Supplementary Note: Sequential residue replacements in a nanobody against a leucine-rich repeat protein from Flavobacterium psychrophilum

The target is a leucine-rich repeat protein from Flavobacterium psychrophilum; the sequence shown may be one domain of it.

Target sequence: MTSIGFSAFKSCTSLTSVTIPNSVTAIGEFAFGECTNLNLVNCYITTPLIIDGSVFLDVRISKARLNVPVGAEIAYEAARVWNRFKTISGSLLSNHSITL

Starting nanobody, numbered sequentially along the chain: EVQLVESGGGLVQPGGSLRLSCAASGVTSGINAMGWFRQAPGKGREFVATHLIFGGRGRTNYADSVKGRFTISRDNAGNSVYLQMNSLRAEDTAVYYCLFVEYGGPYATNFNSYWGQGTQVTVSS

All structures, and all changes in binding described here, are computed predictions; nothing has been measured.

The first mutant carries L99T. Each mutant is compared with the baseline, the best design so far, which at this point is the starting nanobody. L99 sits in CDR3 and its side chain rests against target V70. Predicted affinity is lower, and the baseline stands. The model gives no reliable placement for T99, so its contacts cannot be read. Threonine is smaller and more polar than leucine, which probably suits a greasy valine less well.

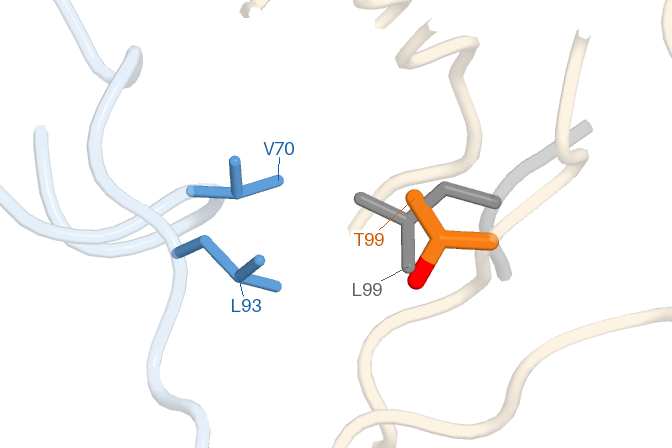
L99T in close-up, with the old side chain in gray, the new one in orange, and target residues V70 and L93 in blue. Dashes in these pictures mark polar contacts in a single prediction; some don't hold up in repeat predictions, and the text doesn't count them.

The second mutant is N110Q, also in CDR3. N110 only grazes target T46. Predicted affinity is lower than the baseline's, which is kept. Glutamine is longer but keeps the same amide group. Its position is not modelled with confidence, and so slight a starting contact does not explain the loss.

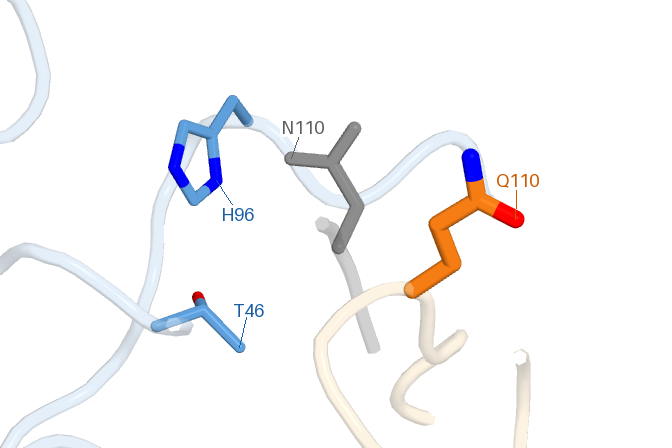
N110Q, laid onto the earlier design's pose, near target residues T46 and H96.

Next comes F111Y. F111, in CDR3, lies against target T46, G71 and A72. With tyrosine there, predicted affinity is lower and the baseline does not change. The new ring cannot be placed reliably. The replacement adds only a hydroxyl, so a likely reason is that this polar group fits poorly where a plain aromatic ring sat.

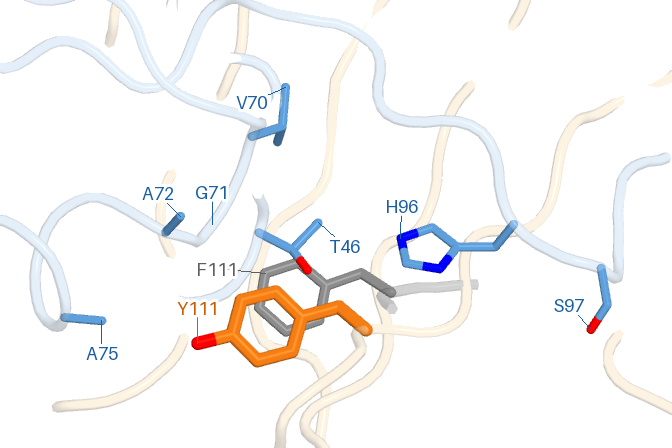
F111Y beside target residues T46, V70, G71, A72, A75, H96 and S97.

A double mutant repeats F111Y and adds N112Q. F111 has the contacts just described, while N112, its near neighbor in CDR3, has no steady contact with the target. The pair again has lower predicted affinity, leaving the baseline in place. Neither new side chain is placed with confidence. The result agrees with that of F111Y alone, so it says little about N112Q.

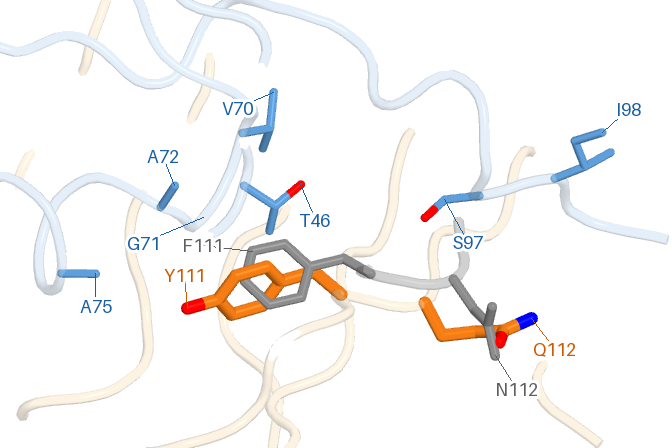
F111Y and N112Q beside target residues T46, V70, G71, A72, A75, S97 and I98.

The next mutant combines R59N in CDR2 with S113G in CDR3. R59 forms a salt bridge with target E77, and its side chain hydrogen-bonds to the backbone of I88; S113 makes no steady contact. Together the replacements give lower predicted affinity, and the baseline remains. The modelled positions are uncertain. Asparagine has no charge to pair with E77, which may explain the loss, although the two changes are not separated.

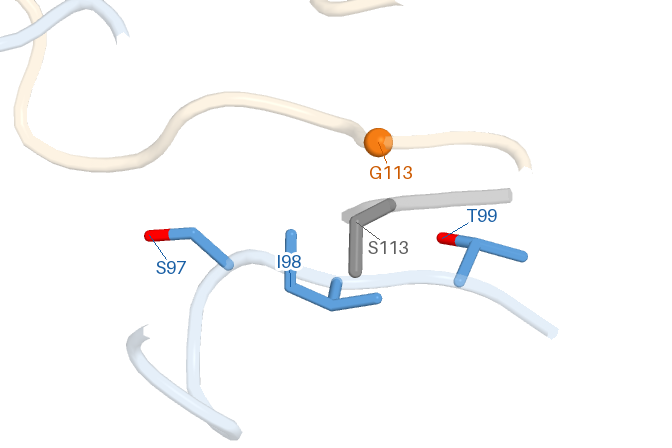
S113G beside target residues S97, I98 and T99.

T50L is tested alone. T50, in CDR2, touches target V70 while its side chain hydrogen-bonds to the backbone of G90. The mutant's predicted affinity is lower, so it is not carried forward. No trustworthy position emerges for L50. Leucine could still offer V70 a greasy surface, but its side chain cannot form a hydrogen bond, and that is the probable cost.

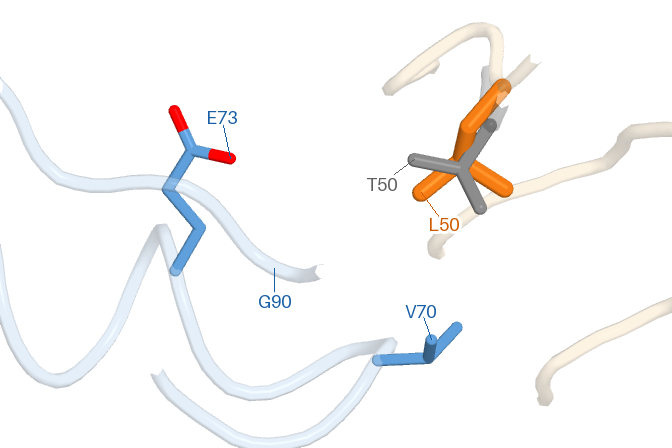
T50L beside target residues V70, E73 and G90.

T109I follows in CDR3, where T109 makes only marginal contact with target T46 and T47. Here too predicted affinity is lower, and the baseline is retained. I109 is not confidently placed. Isoleucine gives up the hydroxyl for a greasier surface, possibly a poor trade beside two threonines, but the contacts offer little firm explanation.

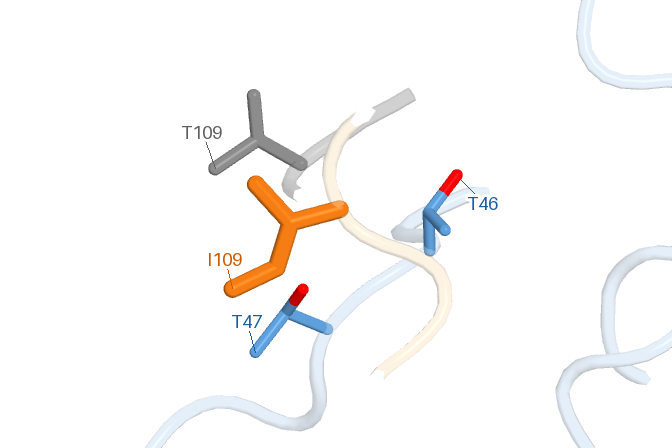
T109I, laid onto the earlier design's pose, near target residues T46 and T47.

Another double mutant joins Y107D and A108P, adjacent in CDR3. Y107 has no steady contact with the target; the backbone of A108 hydrogen-bonds to target T47. Predicted affinity is higher, and this mutant becomes the baseline. The binder shifts on the target. P108 now lies against I74 and A75, F54 also reaches I74, and F37 gains S91. In exchange, N32 loses its contacts with G71, T50 loses V70, and K67 comes near the like-charged R65. The added nonpolar contact around I74 plausibly outweighs these losses. D107 still touches nothing steadily, and the separate effects of the two replacements are unknown.

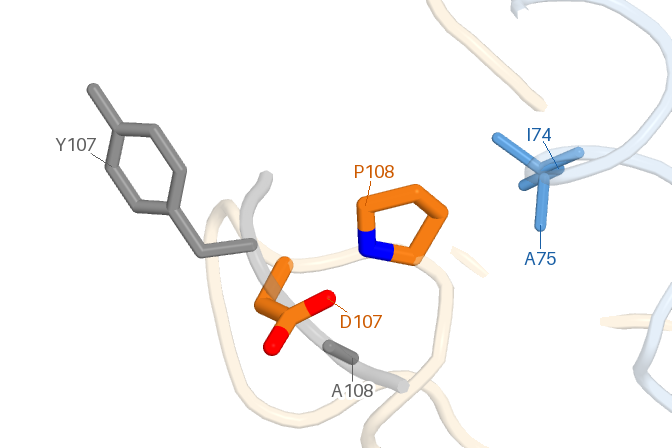
A108P and Y107D, with the old binder laid onto the new pose, near target residues I74 and A75.

On this new baseline, F54Y in CDR2 is paired with Y103D in CDR3. F54 packs against target I74. Y103 covers G71 and I74, and its side chain hydrogen-bonds to the backbone of G71. Predicted affinity is much lower, and the baseline holds. Neither new residue has a dependable position. Y103D replaces a broad aromatic ring with a small charged group, a likely source of much of the loss, but F54Y may contribute.

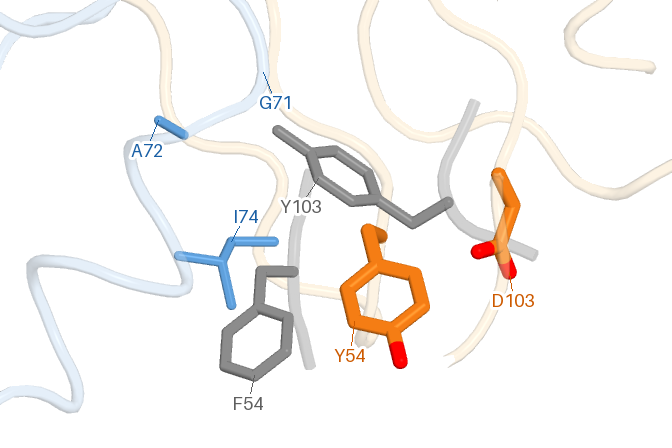
Y103D and F54Y beside target residues G71, A72 and I74.

Position 99 is revisited with L99Y, replacing the leucine that rests on target V70. This mutant's predicted affinity is much lower than the baseline's, and it is set aside. Y99 is not placed reliably. Tyrosine is bulkier than leucine and carries a polar hydroxyl, so it probably does not fit the space beside V70.

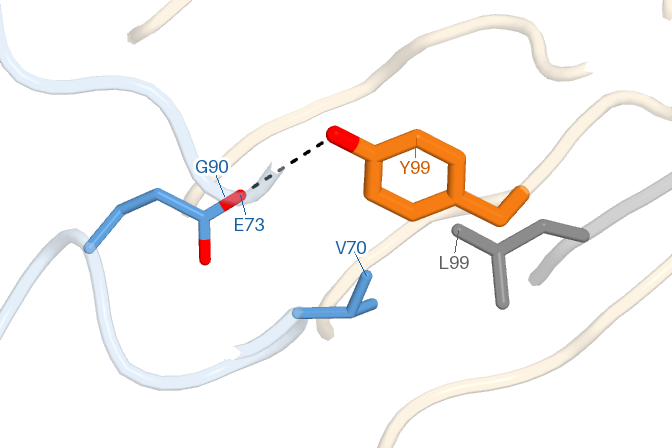
L99Y beside target residues V70, E73 and G90.

Y103K and F111Q, both in CDR3, are then combined. Y103 packs on target G71 and I74 and hydrogen-bonds through its side chain to the G71 backbone; F111 covers T46 and G71. The pair brings much lower predicted affinity, and the baseline is unchanged. The new contacts cannot be read with confidence. Two aromatic rings are lost at once, which may well be the cause, but the share owed to each is unclear.

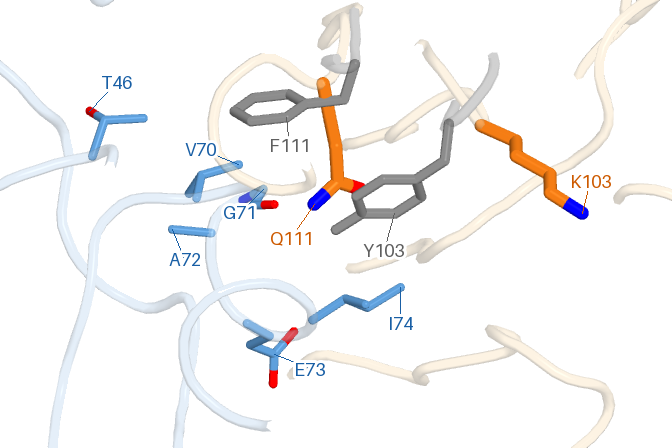
F111Q and Y103K, laid onto the earlier design's pose, near target residues T46, V70, G71, A72, E73 and I74.

L99I makes a smaller change at position 99, where leucine still packs on target V70. Predicted affinity is higher, and L99I joins the baseline. I99 keeps the contact with V70, and N61 gains a hydrogen bond to S89. Isoleucine is as greasy as leucine but differently shaped, so a slightly better fit is plausible.

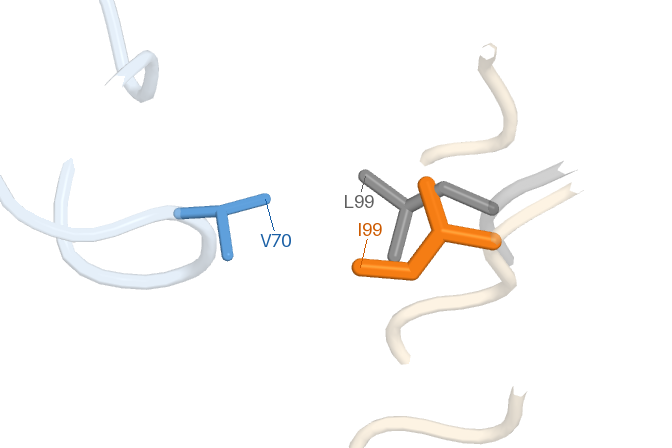
L99I beside target residue V70.

I31N in CDR1 is now joined with G104P in CDR3. I31 just brushes target I74, and G104 makes no steady contact. Predicted affinity is higher, and both replacements enter the baseline. Neither N31 nor P104 contacts the target steadily; the one listed gain is L52 packing on E73. The contacts therefore do not really explain the improvement, nor show which replacement matters.

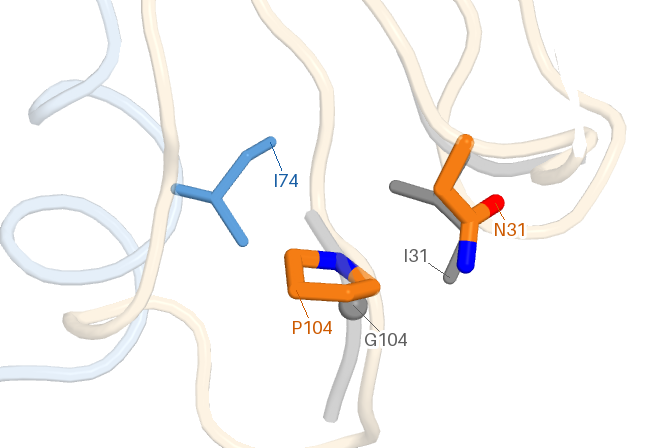
I31N and G104P beside target residue I74.

A33I changes a CDR1 residue that has no steady contact with the target. Predicted affinity is higher, and the baseline now includes I33. The larger side chain reaches target V70, while L52 loses its contact with E73 and N61 no longer packs on S89. Nonpolar contact with V70 is the likely benefit.

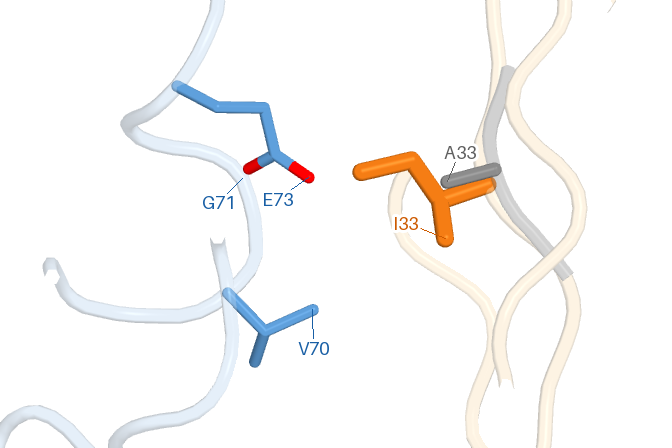
A33I beside target residues V70, G71 and E73.

I99D puts a charge where isoleucine packs on target V70. The mutant has lower predicted affinity, and I99 stays. D99 scarcely meets V70, and the hydrogen bond from N61 to S89 disappears. A charged side chain is probably a poor partner for a greasy valine.

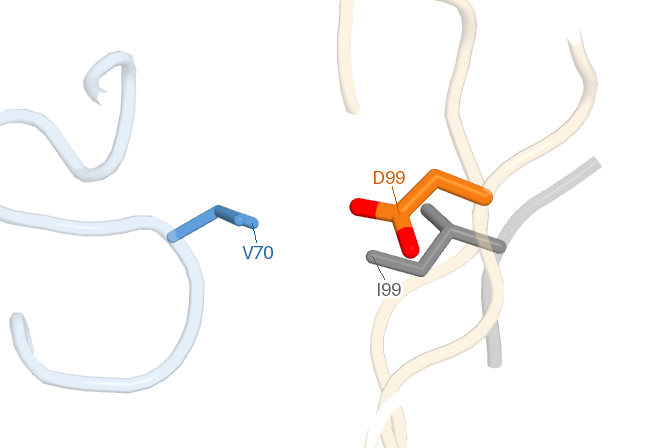
I99D beside target residue V70.

Two CDR2 replacements, L52I and R59S, come together next. L52 packs on target I74, and R59 forms the salt bridge with E77. Predicted affinity is much lower, and the baseline persists. I52 now rests on E73, S59 touches nothing steadily, and the binder shifts, losing the I33 contact with V70 and the N61 hydrogen bond to S89. Loss of the charge pair with E77 is a likely contributor, though L52I is not tested separately.

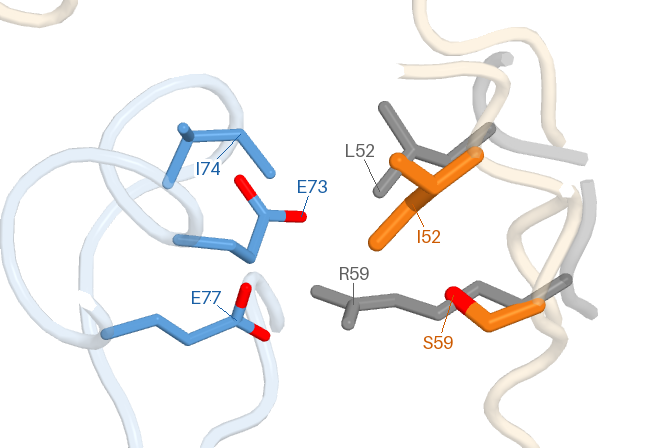
L52I and R59S beside target residues E73, I74 and E77.

I33L in CDR1 is combined with T109L in CDR3. I33 packs on target V70 and T109 on T47. This mutant also has lower predicted affinity, and neither replacement is kept. L33 still meets V70, L109 covers T47 and A75, and L52 regains E73, but N61 loses its hydrogen bond to S89. Extra greasy contact evidently does not guarantee a gain; the lost hydrogen bond may be part of the reason.

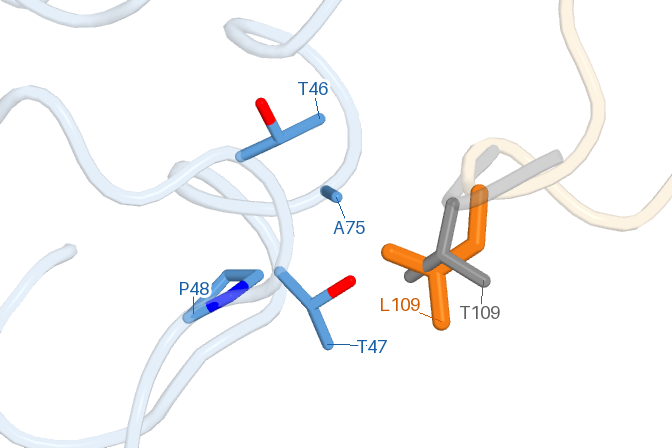
T109L beside target residues T46, T47, P48 and A75.

Y103I and F111S again alter the two CDR3 aromatics. Y103 packs on target G71 and hydrogen-bonds to its backbone; F111 covers T46, G71 and A72. Predicted affinity is much lower, so the baseline survives. Neither new residue makes steady contact, and F37, I99 and T109 lose their contacts with S91, V70 and T47. Isoleucine's side chain cannot hydrogen-bond and serine is far smaller than phenylalanine, which together probably account for the loss.

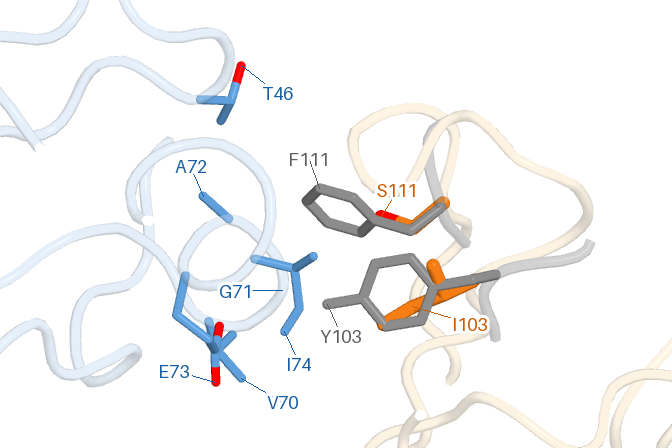
F111S and Y103I beside target residues T46, V70, G71, A72, E73 and I74.

The last mutant pairs R59Q in CDR2 with P108G in CDR3. R59 forms the salt bridge with target E77, and P108 lies on I74 and A75. Predicted affinity is much lower, and the baseline is final. The binder shifts: Q59 packs on R80, G108 hardly meets T46, and contacts from F37 to S91, N61 to S89 and T109 to T47 are lost. Glutamine lacks arginine's charge and glycine has no side chain to cover I74, so both may contribute.

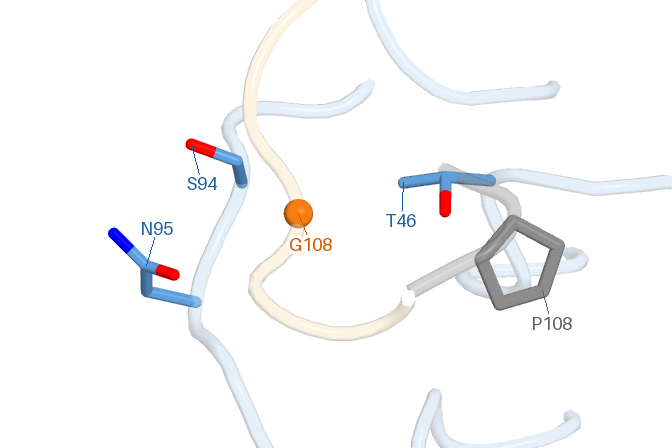
P108G, with the old binder laid onto the new pose, near target residues T46, S94 and N95.

The best design carries I31N, A33I, L99I, G104P, Y107D and A108P, and its predicted affinity is much higher than that of the starting nanobody.

Final nanobody: EVQLVESGGGLVQPGGSLRLSCAASGVTSGNNIMGWFRQAPGKGREFVATHLIFGGRGRTNYADSVKGRFTISRDNAGNSVYLQMNSLRAEDTAVYYCIFVEYPGPDPTNFNSYWGQGTQVTVSS

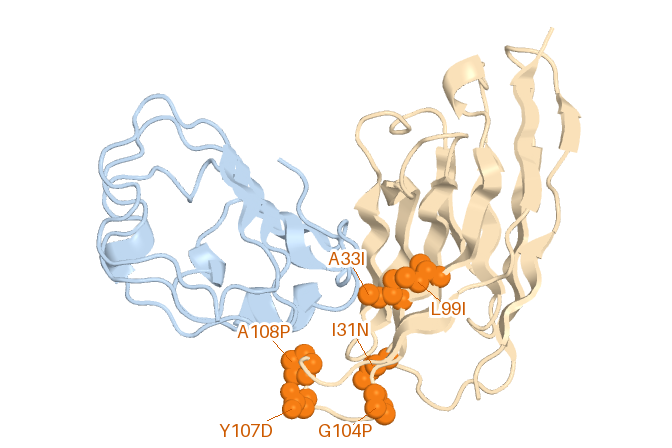
The whole final complex, with the target in pale blue, the binder in pale orange, and side chains that differ from the start as orange spheres.

For this target, the predictions favor a greasy patch over V70. At binder position 99, isoleucine does better than leucine, while threonine, tyrosine and aspartate all do worse; position 33 gains from isoleucine in place of alanine. Around G71, they favor keeping Y103 and F111. Even one added hydroxyl on F111 is unfavorable, and every mutant that changes Y103 loses heavily, though always alongside another replacement.

Near the helix, R59 appears valuable for its charge pairing with E77: asparagine, serine and glutamine all accompany losses, never in isolation. Proline at 108 is favored for covering I74 and A75, with the same caution about paired changes. Threonine looks preferable to leucine at 50, at least in the starting pose, and to isoleucine at 109. N110 is also best left alone, for reasons the contacts do not show.

F37, F47 and W115, along with the D64 salt bridge to R65, complete the modelled interface but are never varied, so their importance is inferred from contacts alone. Overall, the predictions advise against placing polar or charged groups over V70, removing the aromatics near G71, or giving up the positive charge facing E77.